User: The target is the C-terminal oligomerisation domain of a Plasmodium HscB co-chaperone protein: MSPSTLRPISKIPEEENLEDSEFLAEIVQVNEQIGDPEANITLMTKEYQDKYEDHIEKIKLHFDEGNFEDILKALKKLKFINRILDRLQNV
The starting binder is a nanobody, numbered sequentially along its chain: QVQLQESGGGLVQAGSSLRLACAATGSTFSIDSMGWYRQAPGKQRGMVAIIDTRFGTAYADSVKGRFTISRDNAKNTVYLQMNSLKPEDTATYYCHALDDNGYDPYSMGIDYWGQGTQVTVSS

Modelled complex:
């Protein structure tokens, strides 16, 4: 986490968006892959189901550590994973 | 565009109960996750409870069995029932909502925070 995580809540740190760039790039790539008629939907579904469970475990771990910034980040990543799973179910 | 308004805080004796409410107004998008966080003077803000449309509920270990989060979707209101209150529960309690920008699948969503409500538990 950047030092900006210690700032008052009314001033949300902009730098956290940059730290998530690798995750967003993955999301863009997988959304493009889902649209590929040769995509292996079954394999992708399994992979993202596993990622879903991993992020649930991260949320549980962060709750125990009391770091609310990591919990918020995990909630946002979990939302993207849910969107991918929803899209895979509707292919 | 979402506004969160907390209510139900106050000064109570140890062992008492309180019920916090947080009403979300102005939403034009789906709110998938809402929760309560608290901060005591000199401490970092910490999670208390989350309610999410997908994974259900989660609680900090320090409040499990004493606190219950629930949600009235018709009113866009989340509640925190706080039983067996302890002096250690004294804090400002903040409501949080993660609003989904369902129009943009690449959006991280938008965090909304209430202004906080004070809970003080005297021994």
């Amino acid at each position: 986490m950047s030092p900006s995580t210690l700032r008052p809540i009314s001033k949300i740190p902009e730098e956290e968006n940059l730290e998530d760039s690798e995750f967003l790039a993955e999301i863009v790539q997988v959304n493009e892959q889902i649209g590929d008629p040769e995509a292996n939907i079954t394999l992708m579904t399994k992979e993202y189901q596993d990622k879903y469970e991993d992020h649930i475990e991260k949320i549980k771990l962060h709750f125990d550590e009391g770091n609310f910034e990591d919990i918020l980040k995990a909630l946002k990543k979990l939302k993207f994973i849910n969107r991918i799973l929803d899209r895979l179910q509707n292919v | 565009q979402v506004q969160l308004q907390e209510s139900g805080g106050g000064l109570v004796q140890a062992g008492s109960s309180l019920r916090l409410a947080c009403a979300a107004t102005g939403s034009t998008f789906s709110i998938d996750s809402m929760g309560w966080y608290r901060q005591a003077p000199g401490k970092q803000r910490g999670m208390v409870a989350i309610i999410d449309t997908r994974f259900g509920t989660a609680y900090a270990d320090s409040v499990k069995g004493r606190f219950t989060i629930s949600r009235d979707n018709a009113k866009n209101t989340v509640y925190l029932q706080m039983n067996s209150l302890k002096p250690e529960d004294t804090a400002t309690y903040y409501c949080h909502a993660l609003d989904d920008n369902g129009y943009d699948p690449y959006s991280m969503g938008i965090d909304y925070w209430g202004q906080g409500t004070q809970v003080t538990v005297s021994s």
Where does it sit?

Model: On a helical surface. Its framework and CDR2 cover the target's hydrophobic Phe63, Phe68, Leu72 and Leu75, while CDR3 runs along the target's Lys76, Lys79, Phe80 and Arg83. Nothing here is measured; all structures and effects on binding are model predictions. Each step mutates the reference, the best binder so far.

User: Would you expect glutamine in place of Met108 and tryptophan in place of Asp111, both in CDR3, to destabilise the complex?

Model: No, it is likely stabilised, and this becomes the reference. Position 111 trades a salt bridge with target Lys76 for packing against that lysine, Leu72 and Leu75. Gln108 keeps only target Phe80 of methionine's partners, and the pose shifts. Covering the leucines plausibly outweighs the lost charge pair.

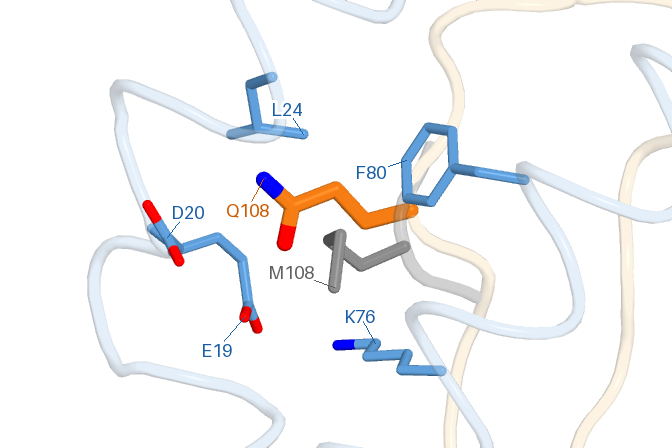
Glutamine in place of Met108 near target Leu24, Lys76 and Phe80, with the old side chain gray, the new orange and the target blue. Only one of the repeated predictions is pictured each time, with dashes for its possible hydrogen bonds; some don't hold up in repeat predictions, and the text doesn't count them.

User: Evaluate glutamine in place of Arg54 in CDR2, with methionine in place of Tyr106 in CDR3.

Model: A much worse binder, by prediction. Arg54 forms a salt bridge with target Asp86, and Tyr106 lies against target Val28 and Asn31. The variant cannot be placed reliably, so its contacts are unknown.

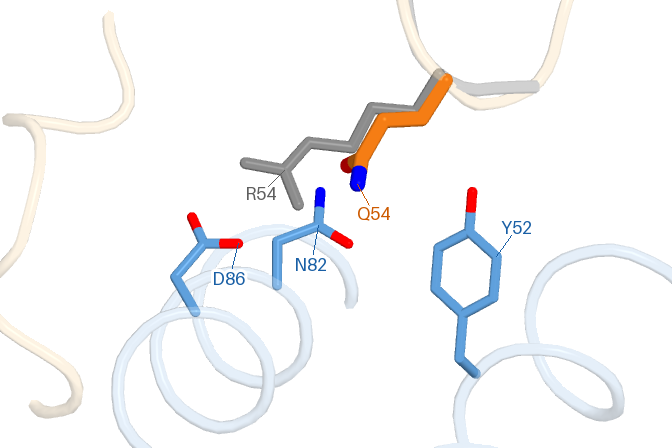
Glutamine in place of Arg54, overlaid on the reference pose near target Asn82 and Asp86.

User: Which way do glutamine in place of Tyr106 and alanine in place of Ser107 shift affinity?

Model: Downward; affinity likely drops. Gln106 still touches target Val28 but loses Asn31, while Ala107 preserves the backbone hydrogen bond to target Arg83. The ring's broader surface may be missed.

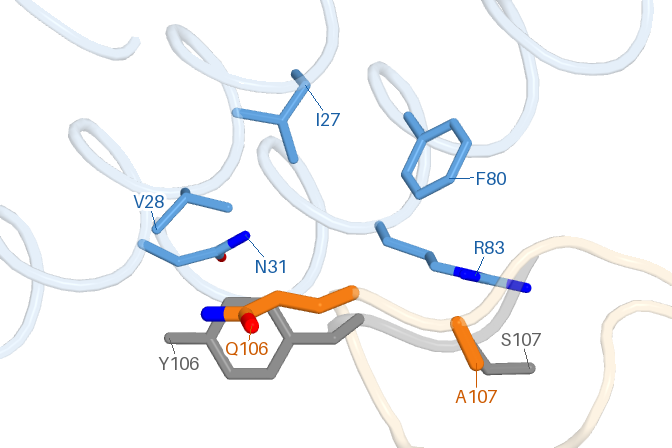
Glutamine in place of Tyr106 and alanine in place of Ser107, near target Val28, Asn31 and Arg83.

User: In what direction, if any, would tryptophan in place of Arg54, tyrosine in place of Asn101 and serine in place of Tyr112 move binding?

Model: Sharply downward, in the model. The binder docks differently, with Trp54 against target Glu69, Leu72 and Lys73. The two CDR3 positions make little contact before or after, so losing the bridge to target Asp86 is a reasonable suspect.

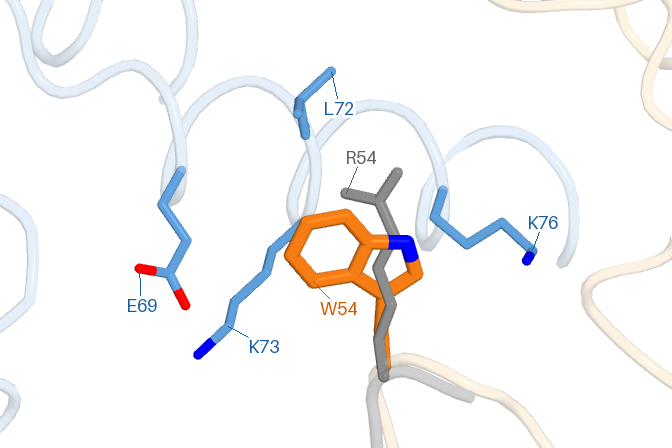
Tryptophan in place of Arg54 near target Glu69, Leu72 and Lys73, with the old binder overlaid on the new pose.

User: Would valine in place of Thr57, glutamate in place of Asp104 and histidine in place of Gly109 destabilise the complex?

Model: Yes, it is likely destabilised severely, and no trustworthy pose emerges. The original residues, one in CDR2 and two in CDR3, only graze target Lys60, Arg83 and Lys76 respectively, so contacts do not explain this.

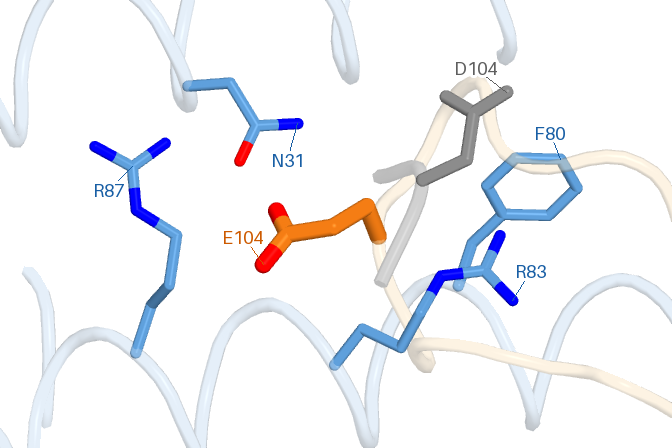
Glutamate in place of Asp104, overlaid on the reference pose near target Arg83 and Arg87.

User: Aspartate in place of both Asn101 and Gln108: better, worse or equivalent?

Model: Predicted worse. Asp108 adds a salt bridge to target Lys76, and Asp101 remains peripheral. However, binder Leu98 loses that lysine and binder Pro105 loses its hydrogen bond to target Arg83. The new charge pair apparently fails to compensate.

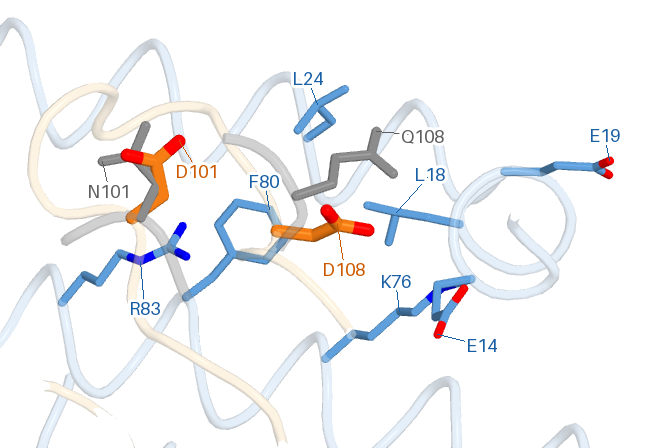
Aspartate in place of Gln108 and Asn101, near target Lys76, Phe80 and Arg83.

User: Predict the affinity shift for glutamate in place of Arg54 and proline in place of Tyr106.

Model: Affinity likely falls. In a different pose, Glu54 meets target Lys73, and Pro106 moves to target Leu75, Leu78 and Asn82. Charge reversal could make the old position beside target Asp86 unfavorable.

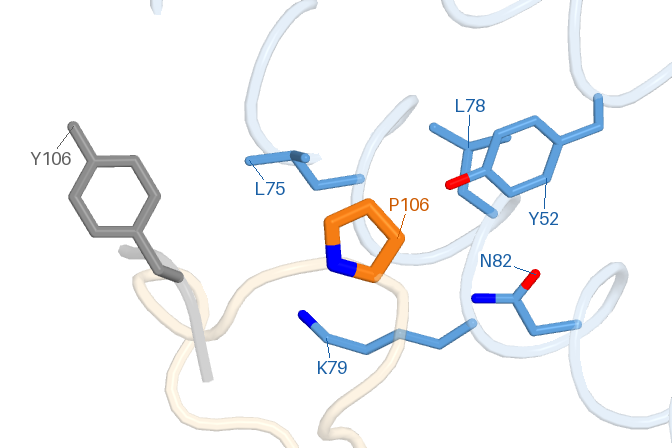
Proline in place of Tyr106 near target Leu75, Leu78 and Asn82, with the old binder overlaid on the new pose.

User: Where would tyrosine in place of Pro105 and proline in place of Gly109 move binding?

Model: Upward, by prediction, making this the reference. Tyr105 keeps the backbone bond to target Arg83 and adds packing on Asn31 and Arg87. Where glycine hardly touched, Pro109 nestles against target Lys76, Lys79 and Phe80, with a backbone hydrogen bond to Lys76. Proline may also stiffen CDR3, though either mutation could drive the gain.

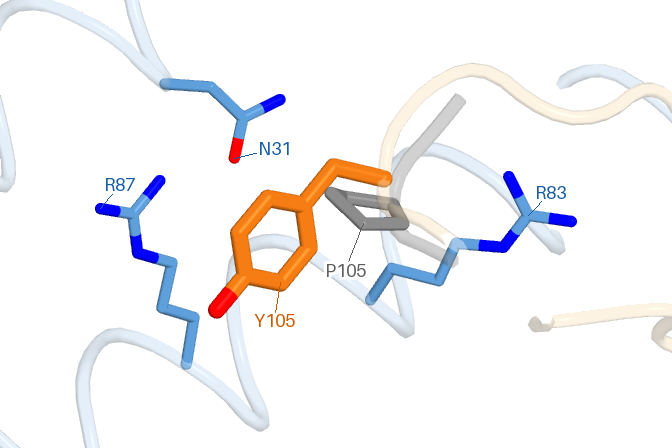
Tyrosine in place of Pro105, near target Asn31, Arg83 and Arg87.

User: Would glycine in place of Pro109 and aspartate in place of Trp111 destabilise the complex?

Model: Yes, it is likely destabilised. These reversions restore the salt bridge to target Lys76, but remove both rings' packing and shift the pose. This patch seems to favor surface coverage over charge pairing.

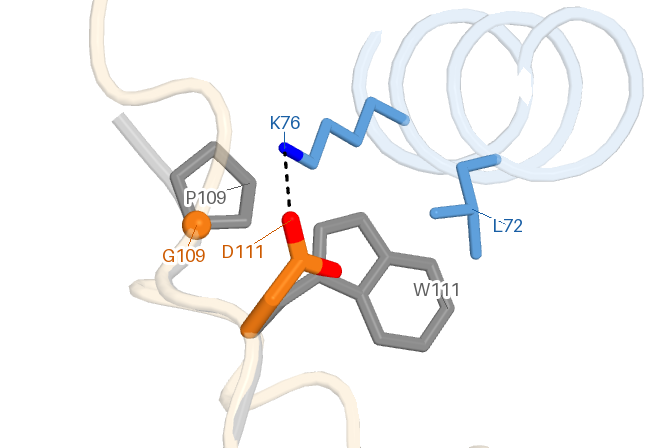
Aspartate in place of Trp111 and glycine in place of Pro109 near target Leu72 and Lys76, with the old binder overlaid on the new pose.

User: Evaluate glutamate in place of Arg54 with tyrosine in place of Phe55.

Model: Predicted to be far worse. The pose shifts, and Glu54 pairs with target Lys79 instead of Asp86. Phe55 sits among target Ile56, Lys60, Leu75 and Leu78, whereas tyrosine reaches only Ile56 and Ile59. Two neighboring CDR2 contacts are disturbed together.

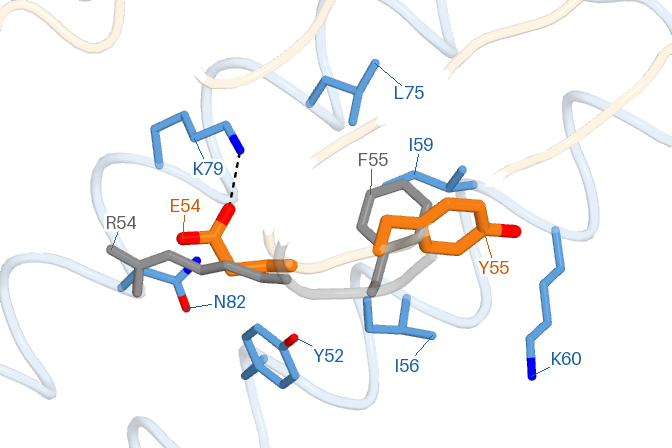
Tyrosine in place of Phe55 and glutamate in place of Arg54, near target Ile56, Ile59 and Lys79.

User: How does affinity shift with glycine in place of Ser30, threonine in place of Ser33 and aspartate in place of Tyr59?

Model: It likely rises, and this becomes the reference. In CDR1, Ser33 only skims the target, while Thr33 rests on target Leu75 and hydrogen-bonds to Lys79, a good match for its methyl and hydroxyl. Position 30 has no lasting contact, and CDR2's position 59 still just brushes target Phe63. Threonine is the likeliest contributor, but is not tested alone.

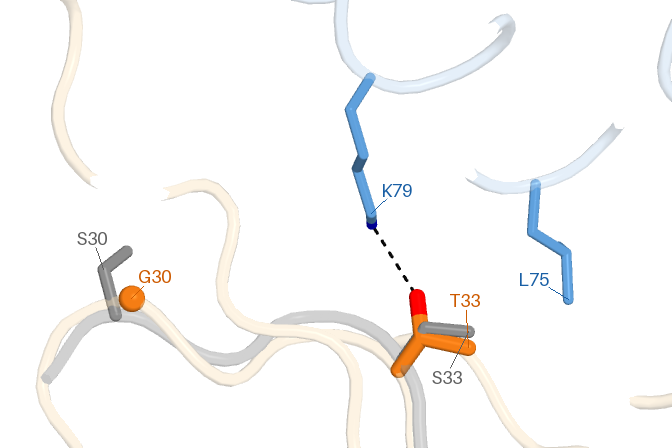
Threonine in place of Ser33 and glycine in place of Ser30, with target Leu75 and Lys79.

User: Which way would phenylalanine in place of Ile50 and histidine in place of Arg54 move binding?

Model: Downward, in the model. CDR2's Phe50 keeps target Phe63 and Leu75 and adds Ile59, but His54 loses the bridge to target Asp86. Histidine is shorter and mostly neutral, which may explain the drop.

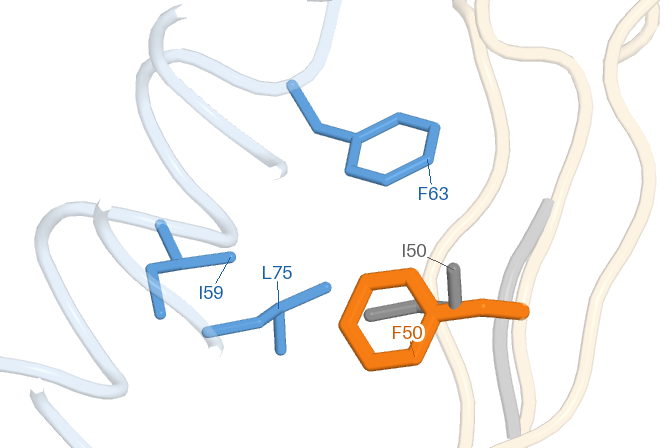
Phenylalanine in place of Ile50, near target Ile59, Phe63 and Leu75.

User: Would tyrosine in place of Asp59, proline in place of Gln108 and aspartate in place of Trp111 destabilise the complex?

Model: Yes, that is the prediction. In this reference, Gln108 touches target Asn17 and hydrogen-bonds to Leu18's backbone; proline lacks that polar side chain and touches target Phe80 instead. Asp111 again swaps broad packing for one salt bridge, while Tyr59 stays marginal.

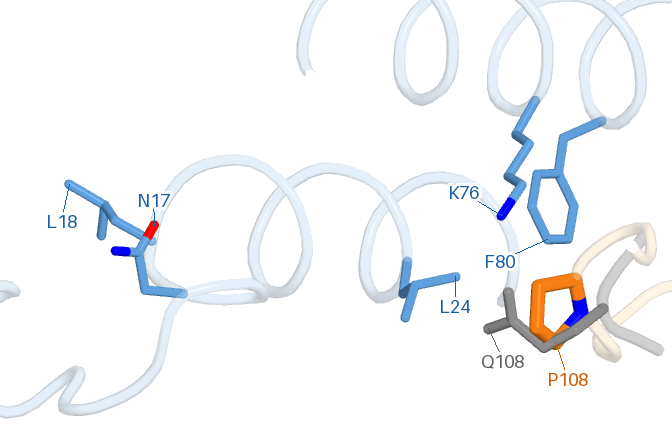
Proline in place of Gln108, near target Asn17, Leu18 and Phe80.

User: Evaluate aspartate in place of Gln108, glutamate in place of Pro109 and asparagine in place of Trp111.

Model: A much worse binder is expected. The pose shifts, Asp108 leaves target Asn17 and Leu18, Glu109 keeps only target Lys76, and Asn111 scarcely reaches target Leu72. These polar side chains seem poor replacements for the rings.

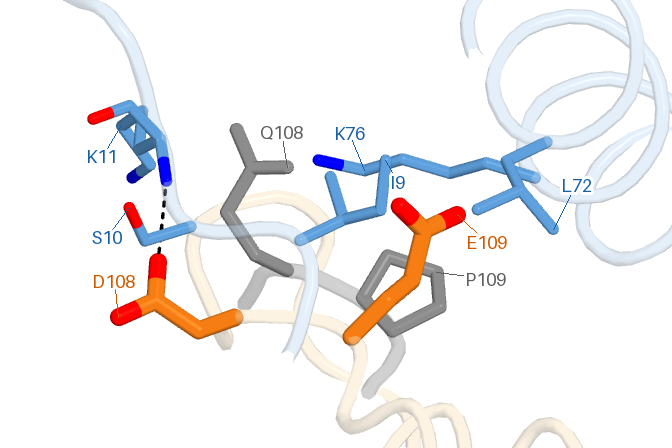
Aspartate in place of Gln108 and glutamate in place of Pro109 near target Lys11 and Lys76, with the old binder overlaid on the new pose.

User: Predict the affinity shift for proline in place of Asp59 and leucine in place of Gly102 in CDR3.

Model: Affinity likely drops steeply. Both positions remain at the fringe, yet the pose shifts and binder Thr33 loses its bond to target Lys79. Their contacts offer little explanation; adding proline or removing glycine might strain the backbone.

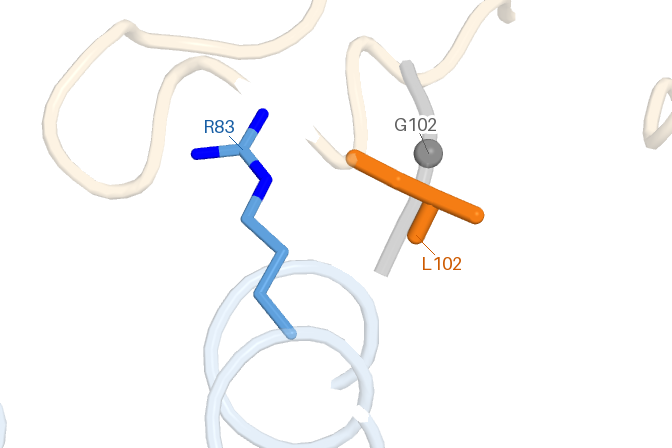
Leucine in place of Gly102 near target Arg83, with the old binder overlaid on the new pose.

User: Where would leucine in place of Ile50 and tyrosine in place of Phe55 move binding?

Model: Downward, by prediction. Leu50 keeps the same partners, but Tyr55 loses its packing on target Leu75 and Lys60. As in the earlier tyrosine variant, the hydroxyl may fit this hydrophobic patch poorly.

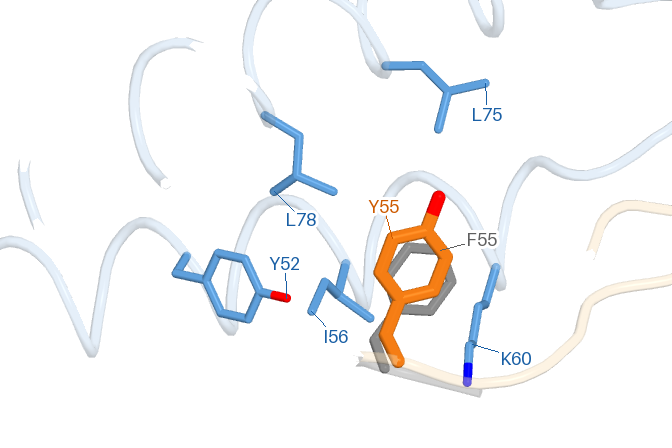
Tyrosine in place of Phe55, near target Ile56, Lys60, Leu75 and Leu78.

User: Would aspartate in place of Phe55 and histidine in place of Tyr103 destabilise the complex?

Model: Yes, it is likely destabilised. Asp55 loses all of phenylalanine's steady contacts, while CDR3's position 103 has none either way. A small charged group presumably cannot cover the target's isoleucine and leucines.

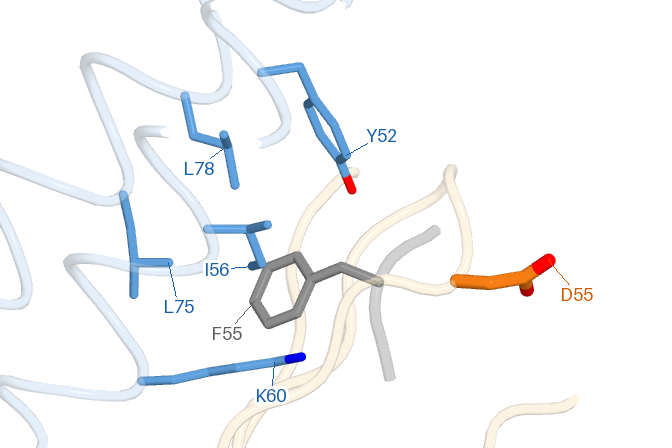
Aspartate in place of Phe55, near target Ile56, Leu75 and Leu78.

User: Evaluate leucine in place of Asp59, glutamate in place of Gln108 and aspartate in place of Pro109.

Model: Far worse, the model predicts. Leu59 stays marginal, the pose shifts, and neither acidic residue holds a steady contact, despite the target's nearby lysines. Losing proline's fit and glutamine's hydrogen bond probably matters.

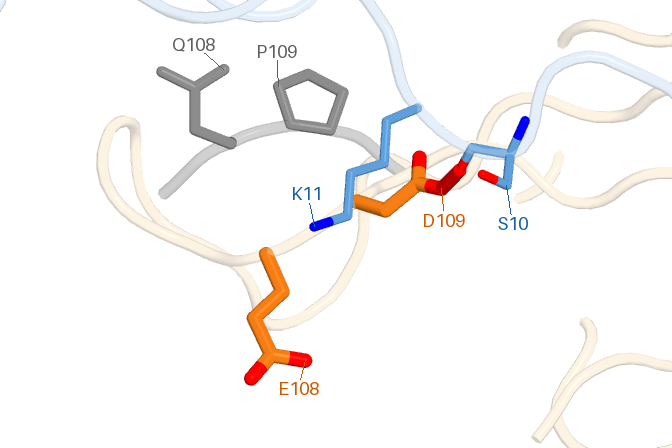
Glutamate in place of Gln108 and aspartate in place of Pro109 near target Ser10 and Lys11, with the old binder overlaid on the new pose.

User: Which design is best overall?

Model: The one carrying Gly30, Thr33, Asp59, Tyr105, Gln108, Pro109 and Trp111, predicted to bind far better than the start, with a confidently modelled interface: QVQLQESGGGLVQAGSSLRLACAATGSTFGIDTMGWYRQAPGKQRGMVAIIDTRFGTADADSVKGRFTISRDNAKNTVYLQMNSLKPEDTATYYCHALDDNGYDYYSQPIWYWGQGTQVTVSS

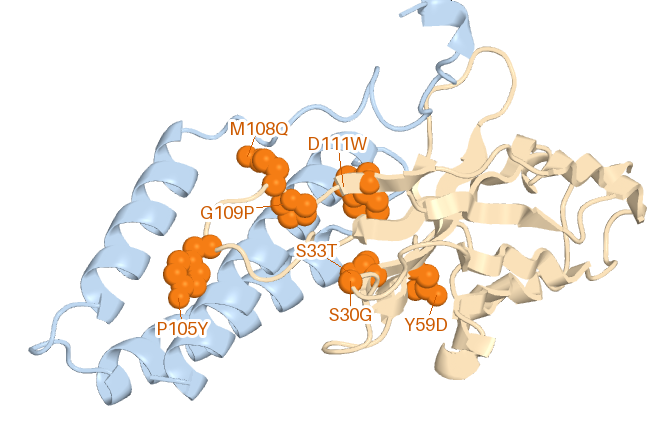
The final complex, with the target pale blue, the binder pale orange and the changed side chains as orange spheres.

User: What does this target want from a binder?

Model: The predictions favor hydrophobic coverage of its helices, edged by well-placed polar contacts. On the binder, that means Phe55 and Trp111 around target Leu75, and framework Tyr37, Met47 and Trp113 over target Phe68. They also favor a compact proline at 109 against target Lys76 and Phe80, tyrosines at 105 and 106 near target Asn31, and neutral hydrogen-bonding side chains at 33 and 108. Arginine suits position 54, opposite target Asp86, and CDR3 keeps backbone bonds to target Arg83.

They disfavor replacing Arg54 or Phe55, putting proline at 59 together with leucine at 102, and placing acids at 108, 109 or 111 simply because lysines lie nearby. Every step combines mutations, so these single-position preferences remain inferences.